Substitutions in a minibinder against a bacterial ArsR family transcriptional regulator

The starting design was a 64-residue minibinder, modelled with its second and third helices lying against a largely helical surface of a bacterial ArsR family transcriptional regulator.

Target sequence: MTNDQTLAQCCKALGHPARVAILRHLLKVNRCVCGNLVDLLPLAQSTVSQHLKKLKEAGLIRGEIEGPRICYCVDRARVAQLMSLITELEAS

Starting binder sequence: MKMTLEEAIERVEEIGGKYGEKYAKFLKLTISSIIEDGASDEEVQDAMKQFLELVEIFEELKNQ

Modelled complex:
Amino acid sequence: MTNDQTLAQCCKALGHPARVAILRHLLKVNRCVCGNLVDLLPLAQSTVSQHLKKLKEAGLIRGEIEGPRICYCVDRARVAQLMSLITELEAS
Amino acid sequence: MKMTLEEAIERVEEIGGKYGEKYAKFLKLTISSIIEDGASDEEVQDAMKQFLELVEIFEELKNQ
């Protein structure tokens, strides 16, 4: 995937305030979150699951199984890649 | 009722003056996509607010 394609994919994934809020929270706690991200958002669980899927498809988060639950973690390498691509926009 | 693309661009440019041009360019790409998909003014305003908080996190990560 090219840098332009990667940037576009990430921009699309972050094009919803709920998805930005999810990523921001996961980055802030700096750990995987198991269980109920729904408590962080004023959204139904099915809607939160759809947002998590979109972030996962862009590679910004990963889902990992821990016992009966899925835990969601930031993919820090992908976030670092995104931050680097944003910095390249400054060079025009 | 919907925020126009032009109004969103003006807000993004104000952010670029405050937080740096790279974040304004990134936000412009993101907001343009949501507006073209038919986002309401409230959704665009919420996205801008959340994006600003995300920018602060990105700057913290660069300093680690």

Binder helix 2 ran from target Ile86, Leu89 and Glu90 across to Leu7, Cys11 and Gly15. Helix 3 covered target Pro17, Val20, Arg24 and Leu27 and reached Leu82 and Met83. The interface was mostly hydrophobic, although binder Gln50 and Glu53 made polar contacts with target Arg24. All structures and all gains, losses and neutral effects described here were computed, not measured. Each variant was compared with its parent, the best design up to that point.

1. In p.Thr30Ser/p.Gln50Leu, the original Thr30 on helix 2 only grazed target Cys11, Leu14 and Gly15, while Gln50 on helix 3 lay against target Pro17 and Val20 and hydrogen-bonded to Arg24. With the pair installed, the design was predicted to be an inferior binder, and the parent was kept. No reliable binding mode emerged, so the contacts could not show which substitution was responsible.

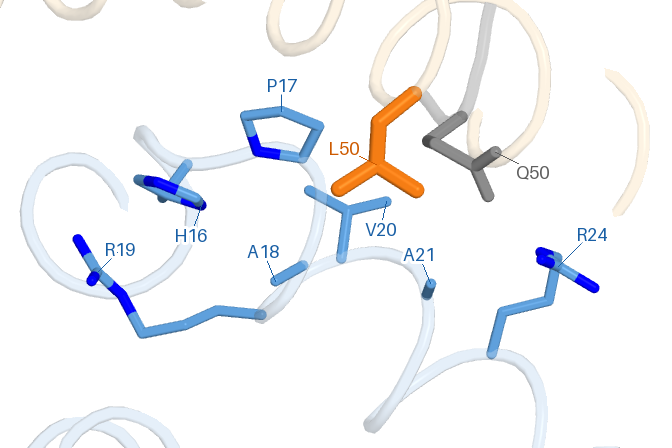
Binder p.Gln50Leu superposed on the parent's pose, with the old side chain in gray, the new one in orange and target residues, including Pro17, Val20 and Arg24, in blue. These views use one predicted model apiece and draw its polar contacts as dashes; some don't hold up in repeat predictions, and the text doesn't count them.

2. The substitution p.Leu61Ile changed a residue near the end of helix 3 that rested on target Met83. Incorporating it left predicted affinity about the same, and the parent was retained. Ile61 also met target Met83, suggesting that either branching pattern suited this hydrophobic contact.

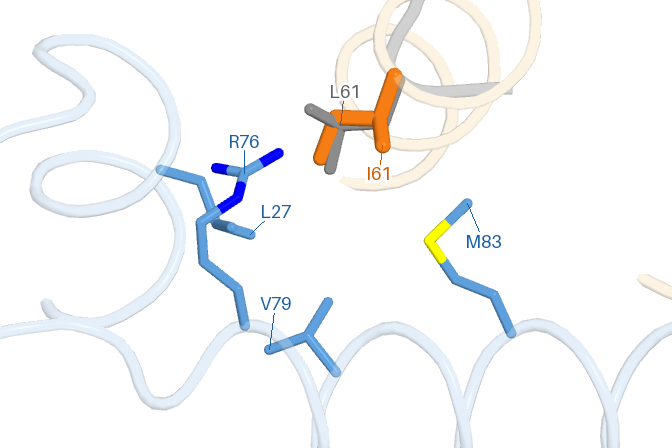
Binder p.Leu61Ile beside target Leu27, Val79 and Met83.

3. In p.Phe58Val, valine replaced a helix 3 ring seated against target Leu82, Met83 and Ile86. Introducing it gave a decline in predicted binding, and it was not kept. The variant could not be placed with confidence. Valine was probably too short to fill the hydrophobic patch that the ring had covered.

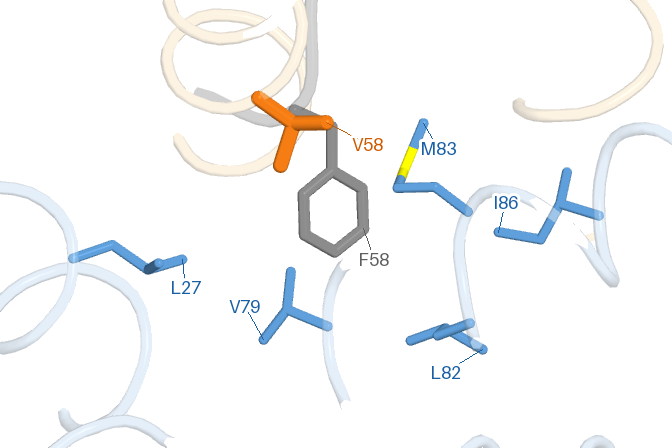
Binder p.Phe58Val among target Leu27, Leu82, Met83 and Ile86.

4. The substitution p.Ser33Phe replaced a small polar residue on helix 2 that scarcely reached target Lys12. Once it was introduced, the design became a tighter binder in the prediction and was adopted as the parent. Phe33 lay against target Ala8, Cys11 and Lys12, and binder Thr30 now settled against Cys11. The ring probably buried nonpolar surface that serine had left open, perhaps including the aliphatic stem of the lysine.

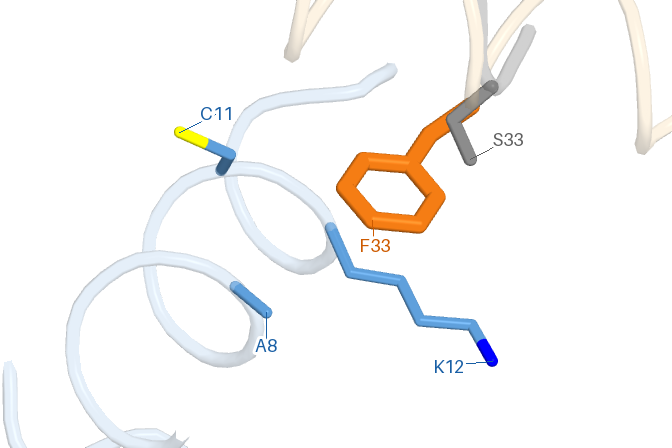
Binder p.Ser33Phe beside target Ala8, Cys11 and Lys12.

5. In p.Lys25Leu/p.Leu61Phe, the original Lys25 on helix 2 touched target Leu89 and hydrogen-bonded to the backbone of Leu89 and Ser92, while binder Leu61 contacted target Met83. With both installed, the design was predicted to be a far inferior binder and was discarded. Its position on the target was uncertain. Lost hydrogen bonds at the target's C-terminal end, crowding by the new ring, or both could have contributed.

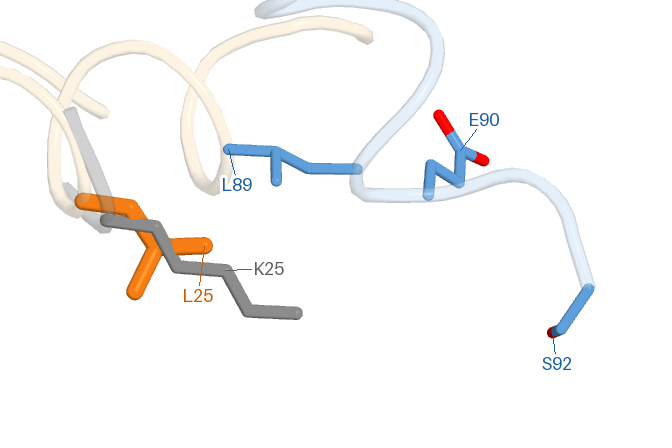
Binder p.Lys25Leu near target Leu89, Glu90 and Ser92.

6. The substitution p.Phe33Leu exchanged the ring covering target Ala8, Cys11 and Lys12 for a branched aliphatic side chain. Incorporating it sharply reduced predicted affinity, so Phe33 stayed. No dependable complex was obtained. Because phenylalanine outperformed both serine and leucine, this site appeared to reward a broad, flat ring more than hydrophobicity alone.

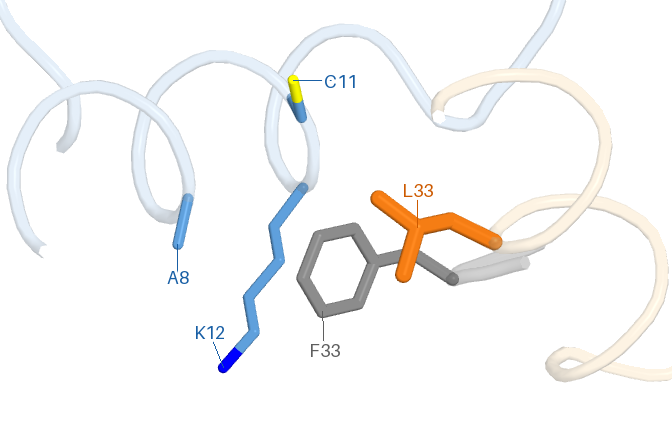
Binder p.Phe33Leu beside target Ala8, Cys11 and Lys12.

7. The variant p.Thr30Ile/p.Ala47Lys altered Thr30, which touched target Cys11, and Ala47 on helix 3, which sat against target Pro17. Introducing the pair gave a steep decline in predicted binding, and the parent stood. The new contacts could not be established. A long, charged lysine may not have fitted where a methyl group met the proline, and isoleucine added bulk while removing a hydroxyl, but these effects were not separated.

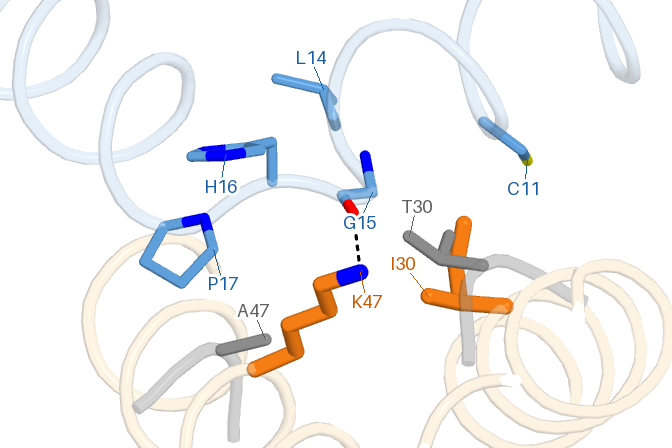
Binder p.Thr30Ile/p.Ala47Lys with target Cys11, Leu14, Gly15 and Pro17.

8. In p.Thr30Tyr/p.Phe51His, the replaced residues were Thr30, next to target Cys11, and Phe51 on helix 3, which contacted target Leu14 and Val20. Once these were introduced, the design became a much weaker binder by computation and was set aside. No trustworthy pose was found. Tyrosine may have been too large for the space at position 30, and histidine may have been too polar for its hydrophobic neighbours.

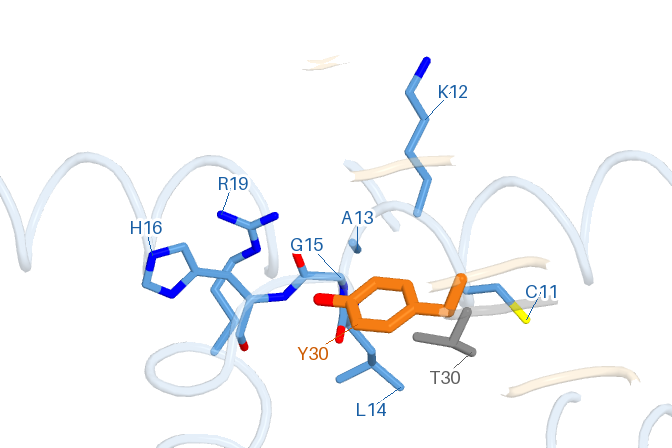
Binder p.Thr30Tyr superposed on the parent's pose, near target Cys11, Leu14 and Gly15.

9. The substitution p.Leu54Asn changed a helix 3 residue lying against target Val20 and Arg24. With it installed, the design was predicted to be a markedly inferior binder, and Leu54 was retained. The binding mode was unresolved. Asparagine is close to leucine in size, so the likely cost was burying a polar amide beside the target's valine.

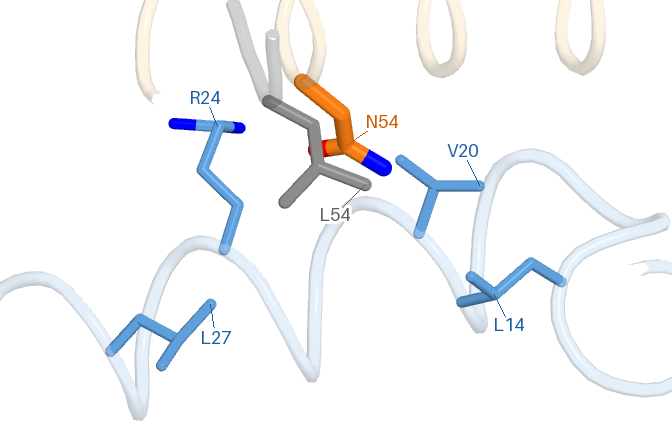
Binder p.Leu54Asn superposed on the parent's pose, among target Leu14, Val20, Arg24 and Leu27.

10. The variant p.Leu29Ile/p.Ile34Met changed two helix 2 residues: Leu29, which touched target Leu7 and Cys11, and Ile34, which lay over target Gly15. Incorporating both greatly boosted predicted affinity, and this variant became the parent. Ile29 kept target Cys11 and exchanged Leu7 for Leu89, while binder Met34 remained on target Gly15. Flexible, unbranched methionine may have fitted better over the backbone exposed at the glycine, or isoleucine may have seated the helix better. Neither was tested alone.

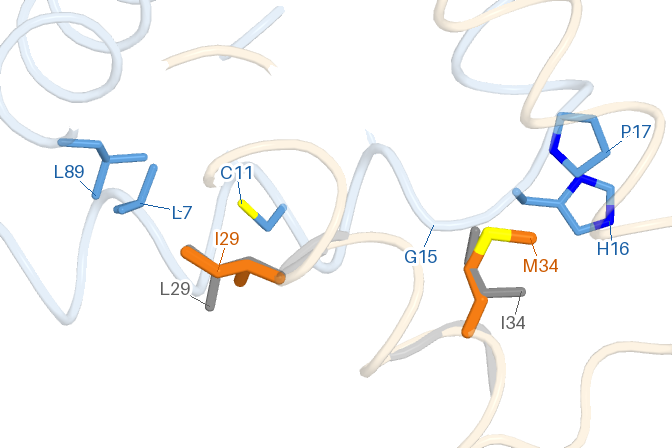
Binder p.Leu29Ile/p.Ile34Met with target Leu7, Cys11, Gly15 and Leu89.

11. The substitution p.Gln50Leu was next made alone, where Gln50 touched target Pro17, Val20 and Ala21 and hydrogen-bonded to Arg24. Introducing it gave an improvement in predicted binding, and it was carried forward. Leu50 kept the nonpolar contacts without the hydrogen bond. Binder Phe26, Leu54 and Phe58 gained contacts with target Leu82, Leu23 and Leu27, respectively, while binder Phe51 lost target Val20. Leucine probably matched this nonpolar patch better than an amide did. The result pointed to p.Thr30Ser as the liability in variant 1, although the parents differed.

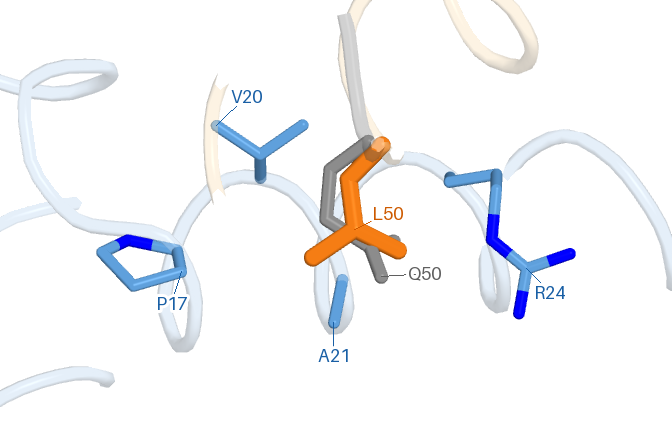
Binder p.Gln50Leu beside target Pro17, Val20, Ala21 and Arg24.

12. In p.Met34Ile/p.Glu53Met, the residue over target Gly15 reverted to isoleucine, and methionine replaced a helix 3 glutamate that lay along target Arg24 and formed a salt bridge with it. Once both were introduced, the design became a far weaker binder in the prediction and was dropped. It had no well-defined pose. Methionine could not have preserved the charge pairing, and the reversion may have undone part of the gain in variant 10, so either could have mattered.

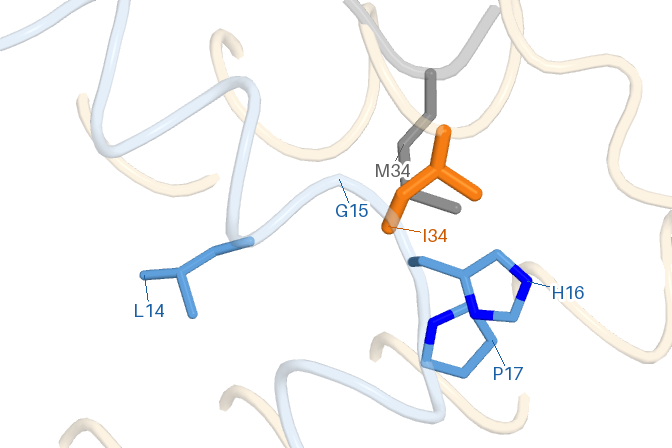
Binder p.Met34Ile near target Leu14, Gly15, His16 and Pro17.

13. The substitution p.Lys25Phe replaced the lysine that touched target Leu89 and hydrogen-bonded to its backbone. With it installed, the design was predicted to be an inferior binder, and Lys25 stayed. Phe25 still touched target Leu89 but made no hydrogen bond. Binder Tyr19 and Lys22 picked up target Thr87, while binder Lys22, Ile29 and Leu54 lost target Glu90, Leu89 and Leu23, respectively. Consistent with variant 5, the exposed backbone at the target's end seemed to prefer a hydrogen-bond donor to a purely hydrophobic group.

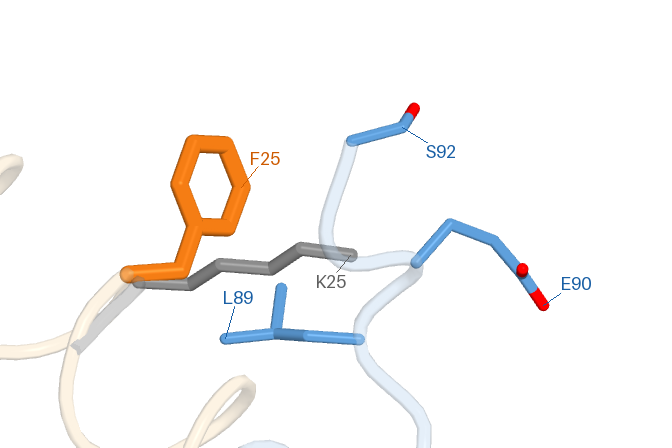
Binder p.Lys25Phe near target Leu89, Glu90 and Ser92.

14. The variant p.Thr30Ala/p.Ala47Ile shortened Thr30, now against target Cys11 and Leu14, and enlarged Ala47, against target Pro17. Incorporating the pair strongly reduced predicted affinity, and the parent was kept. The complex was too uncertain to interpret. Alanine may have left a gap at position 30, or isoleucine may have crowded the target's proline.

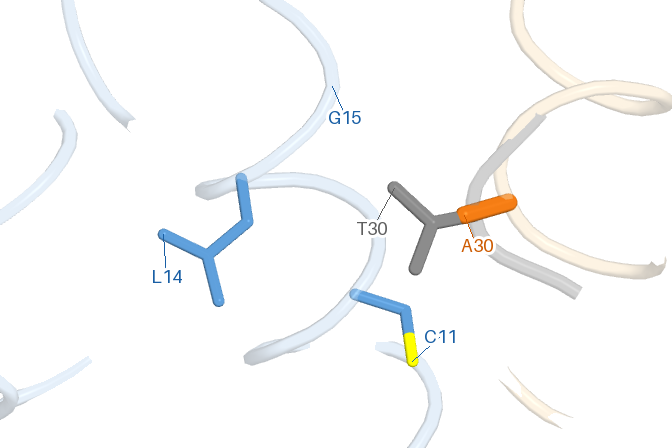
Binder p.Thr30Ala superposed on the parent's pose, beside target Cys11, Leu14 and Gly15.

15. In p.Asp46Val/p.Ala47Asp, both original residues sat early in helix 3 and touched target Pro17. Introducing the pair gave a large decline in predicted binding, and it was not adopted. Both new residues still met the proline. Binder Phe51 regained target Val20, but binder Ile29, Leu54 and Phe58 lost target Leu89, Leu23 and Leu27, respectively. A carboxylate at position 47 may have been costly to bury. This fitted a preference for alanine in variants 7 and 14, although each of these variants carried a second substitution.

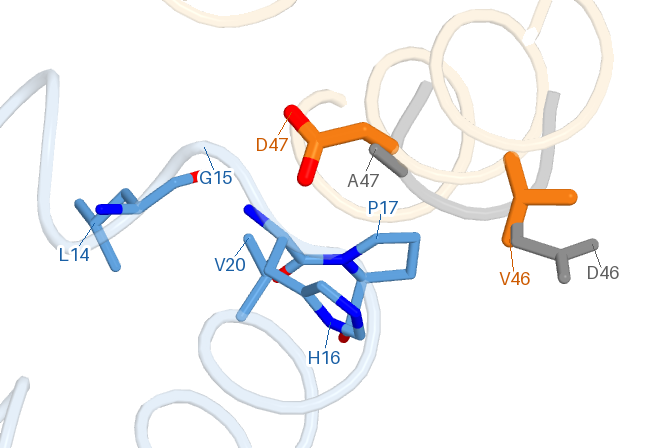
Binder p.Asp46Val/p.Ala47Asp around target Gly15, His16, Pro17 and Val20.

16. The variant p.Asp46Phe/p.Phe58Ser altered Asp46, beside target Pro17, and Phe58, which contacted target Leu27, Leu82, Met83 and Ile86. Once the pair was introduced, the design became a much weaker binder by computation, and the parent remained. No reliable placement was obtained. Given variant 3, removing the ring from its hydrophobic site was a plausible cause, though a contribution from Phe46 could not be excluded.

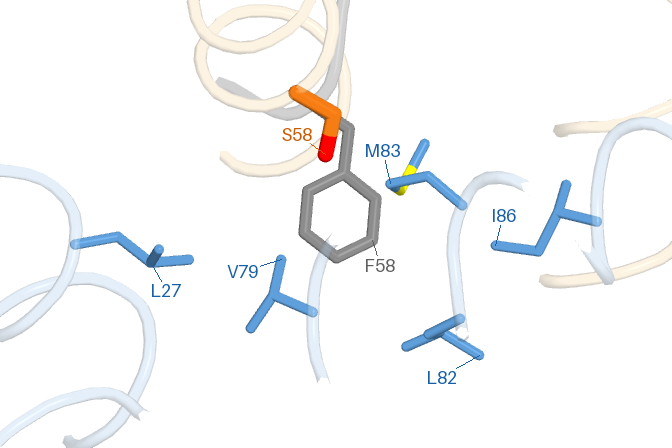
Binder p.Phe58Ser among target Leu27, Leu82, Met83 and Ile86.

17. In p.Lys22Gly/p.Leu61Ile, the original Lys22 on helix 2 touched target Ile86 and Glu90 and made a backbone hydrogen bond to Glu90, while binder Leu61 rested on target Met83. With both installed, the design was predicted to be a superior binder and was adopted. Gly22 only brushed target Ile86, Leu89 and Glu90, and Ile61 kept target Met83. Binder Phe51 regained target Val20, while binder Ile29 and Asp46 lost target Leu89 and Pro17, respectively. The neutral result of variant 2 suggested that glycine supplied the gain, although that test used an earlier parent. The contacts did not explain the improvement.

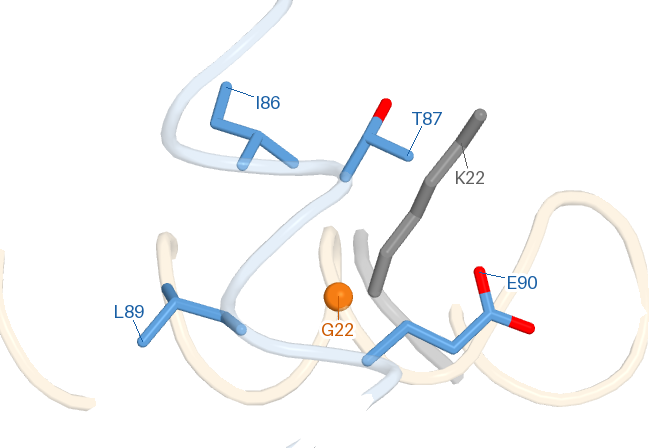
Binder p.Lys22Gly near target Ile86, Thr87, Leu89 and Glu90.

Variant 17 was the best design overall. It carried p.Lys22Gly/p.Leu29Ile/p.Ser33Phe/p.Ile34Met/p.Gln50Leu/p.Leu61Ile, had a confidently modelled interface, and was predicted to bind far better than the starting design.

Final binder sequence: MKMTLEEAIERVEEIGGKYGEGYAKFLKITISFMIEDGASDEEVQDAMKLFLELVEIFEEIKNQ

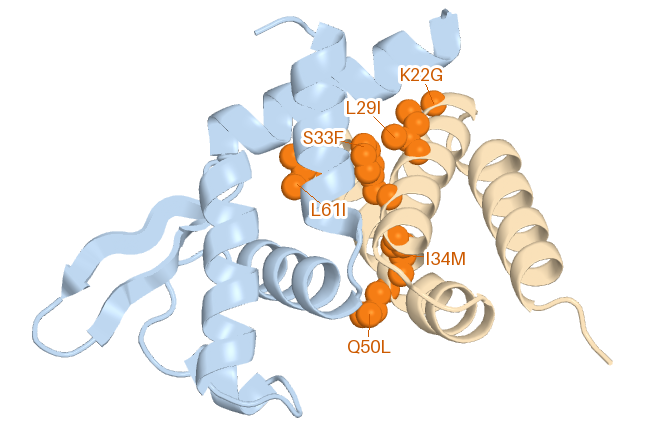
The whole final complex, with the target in pale blue, the binder in pale orange and the side chains that differ from the starting design as orange spheres.

Overall, the predictions favored a closely fitted hydrophobic face across two binder helices. Aromatic rings were preferred at position 33, over target Ala8, Cys11 and Lys12, and at position 58, against target Leu27, Leu82, Met83 and Ile86. Leucines at binder positions 50 and 54 suited the patch around target Val20. Ile29 and Met34, facing target Cys11 and Gly15, were favored as a pair, and position 61 accepted leucine or isoleucine. Binder Tyr23, Phe26 and Phe51 completed the face but were not tested individually.

The predictions also favored keeping Lys25 as a donor to the backbone of target Leu89. Less certainly, because the evidence came from paired substitutions, they favored Glu53 opposite target Arg24 and the small binder residues Gly22, Thr30 and Ala47. They disfavored smaller side chains at positions 33 and 58, a polar amide at 54, a hydrophobic replacement at 25 and, tentatively, added bulk or charge at 47.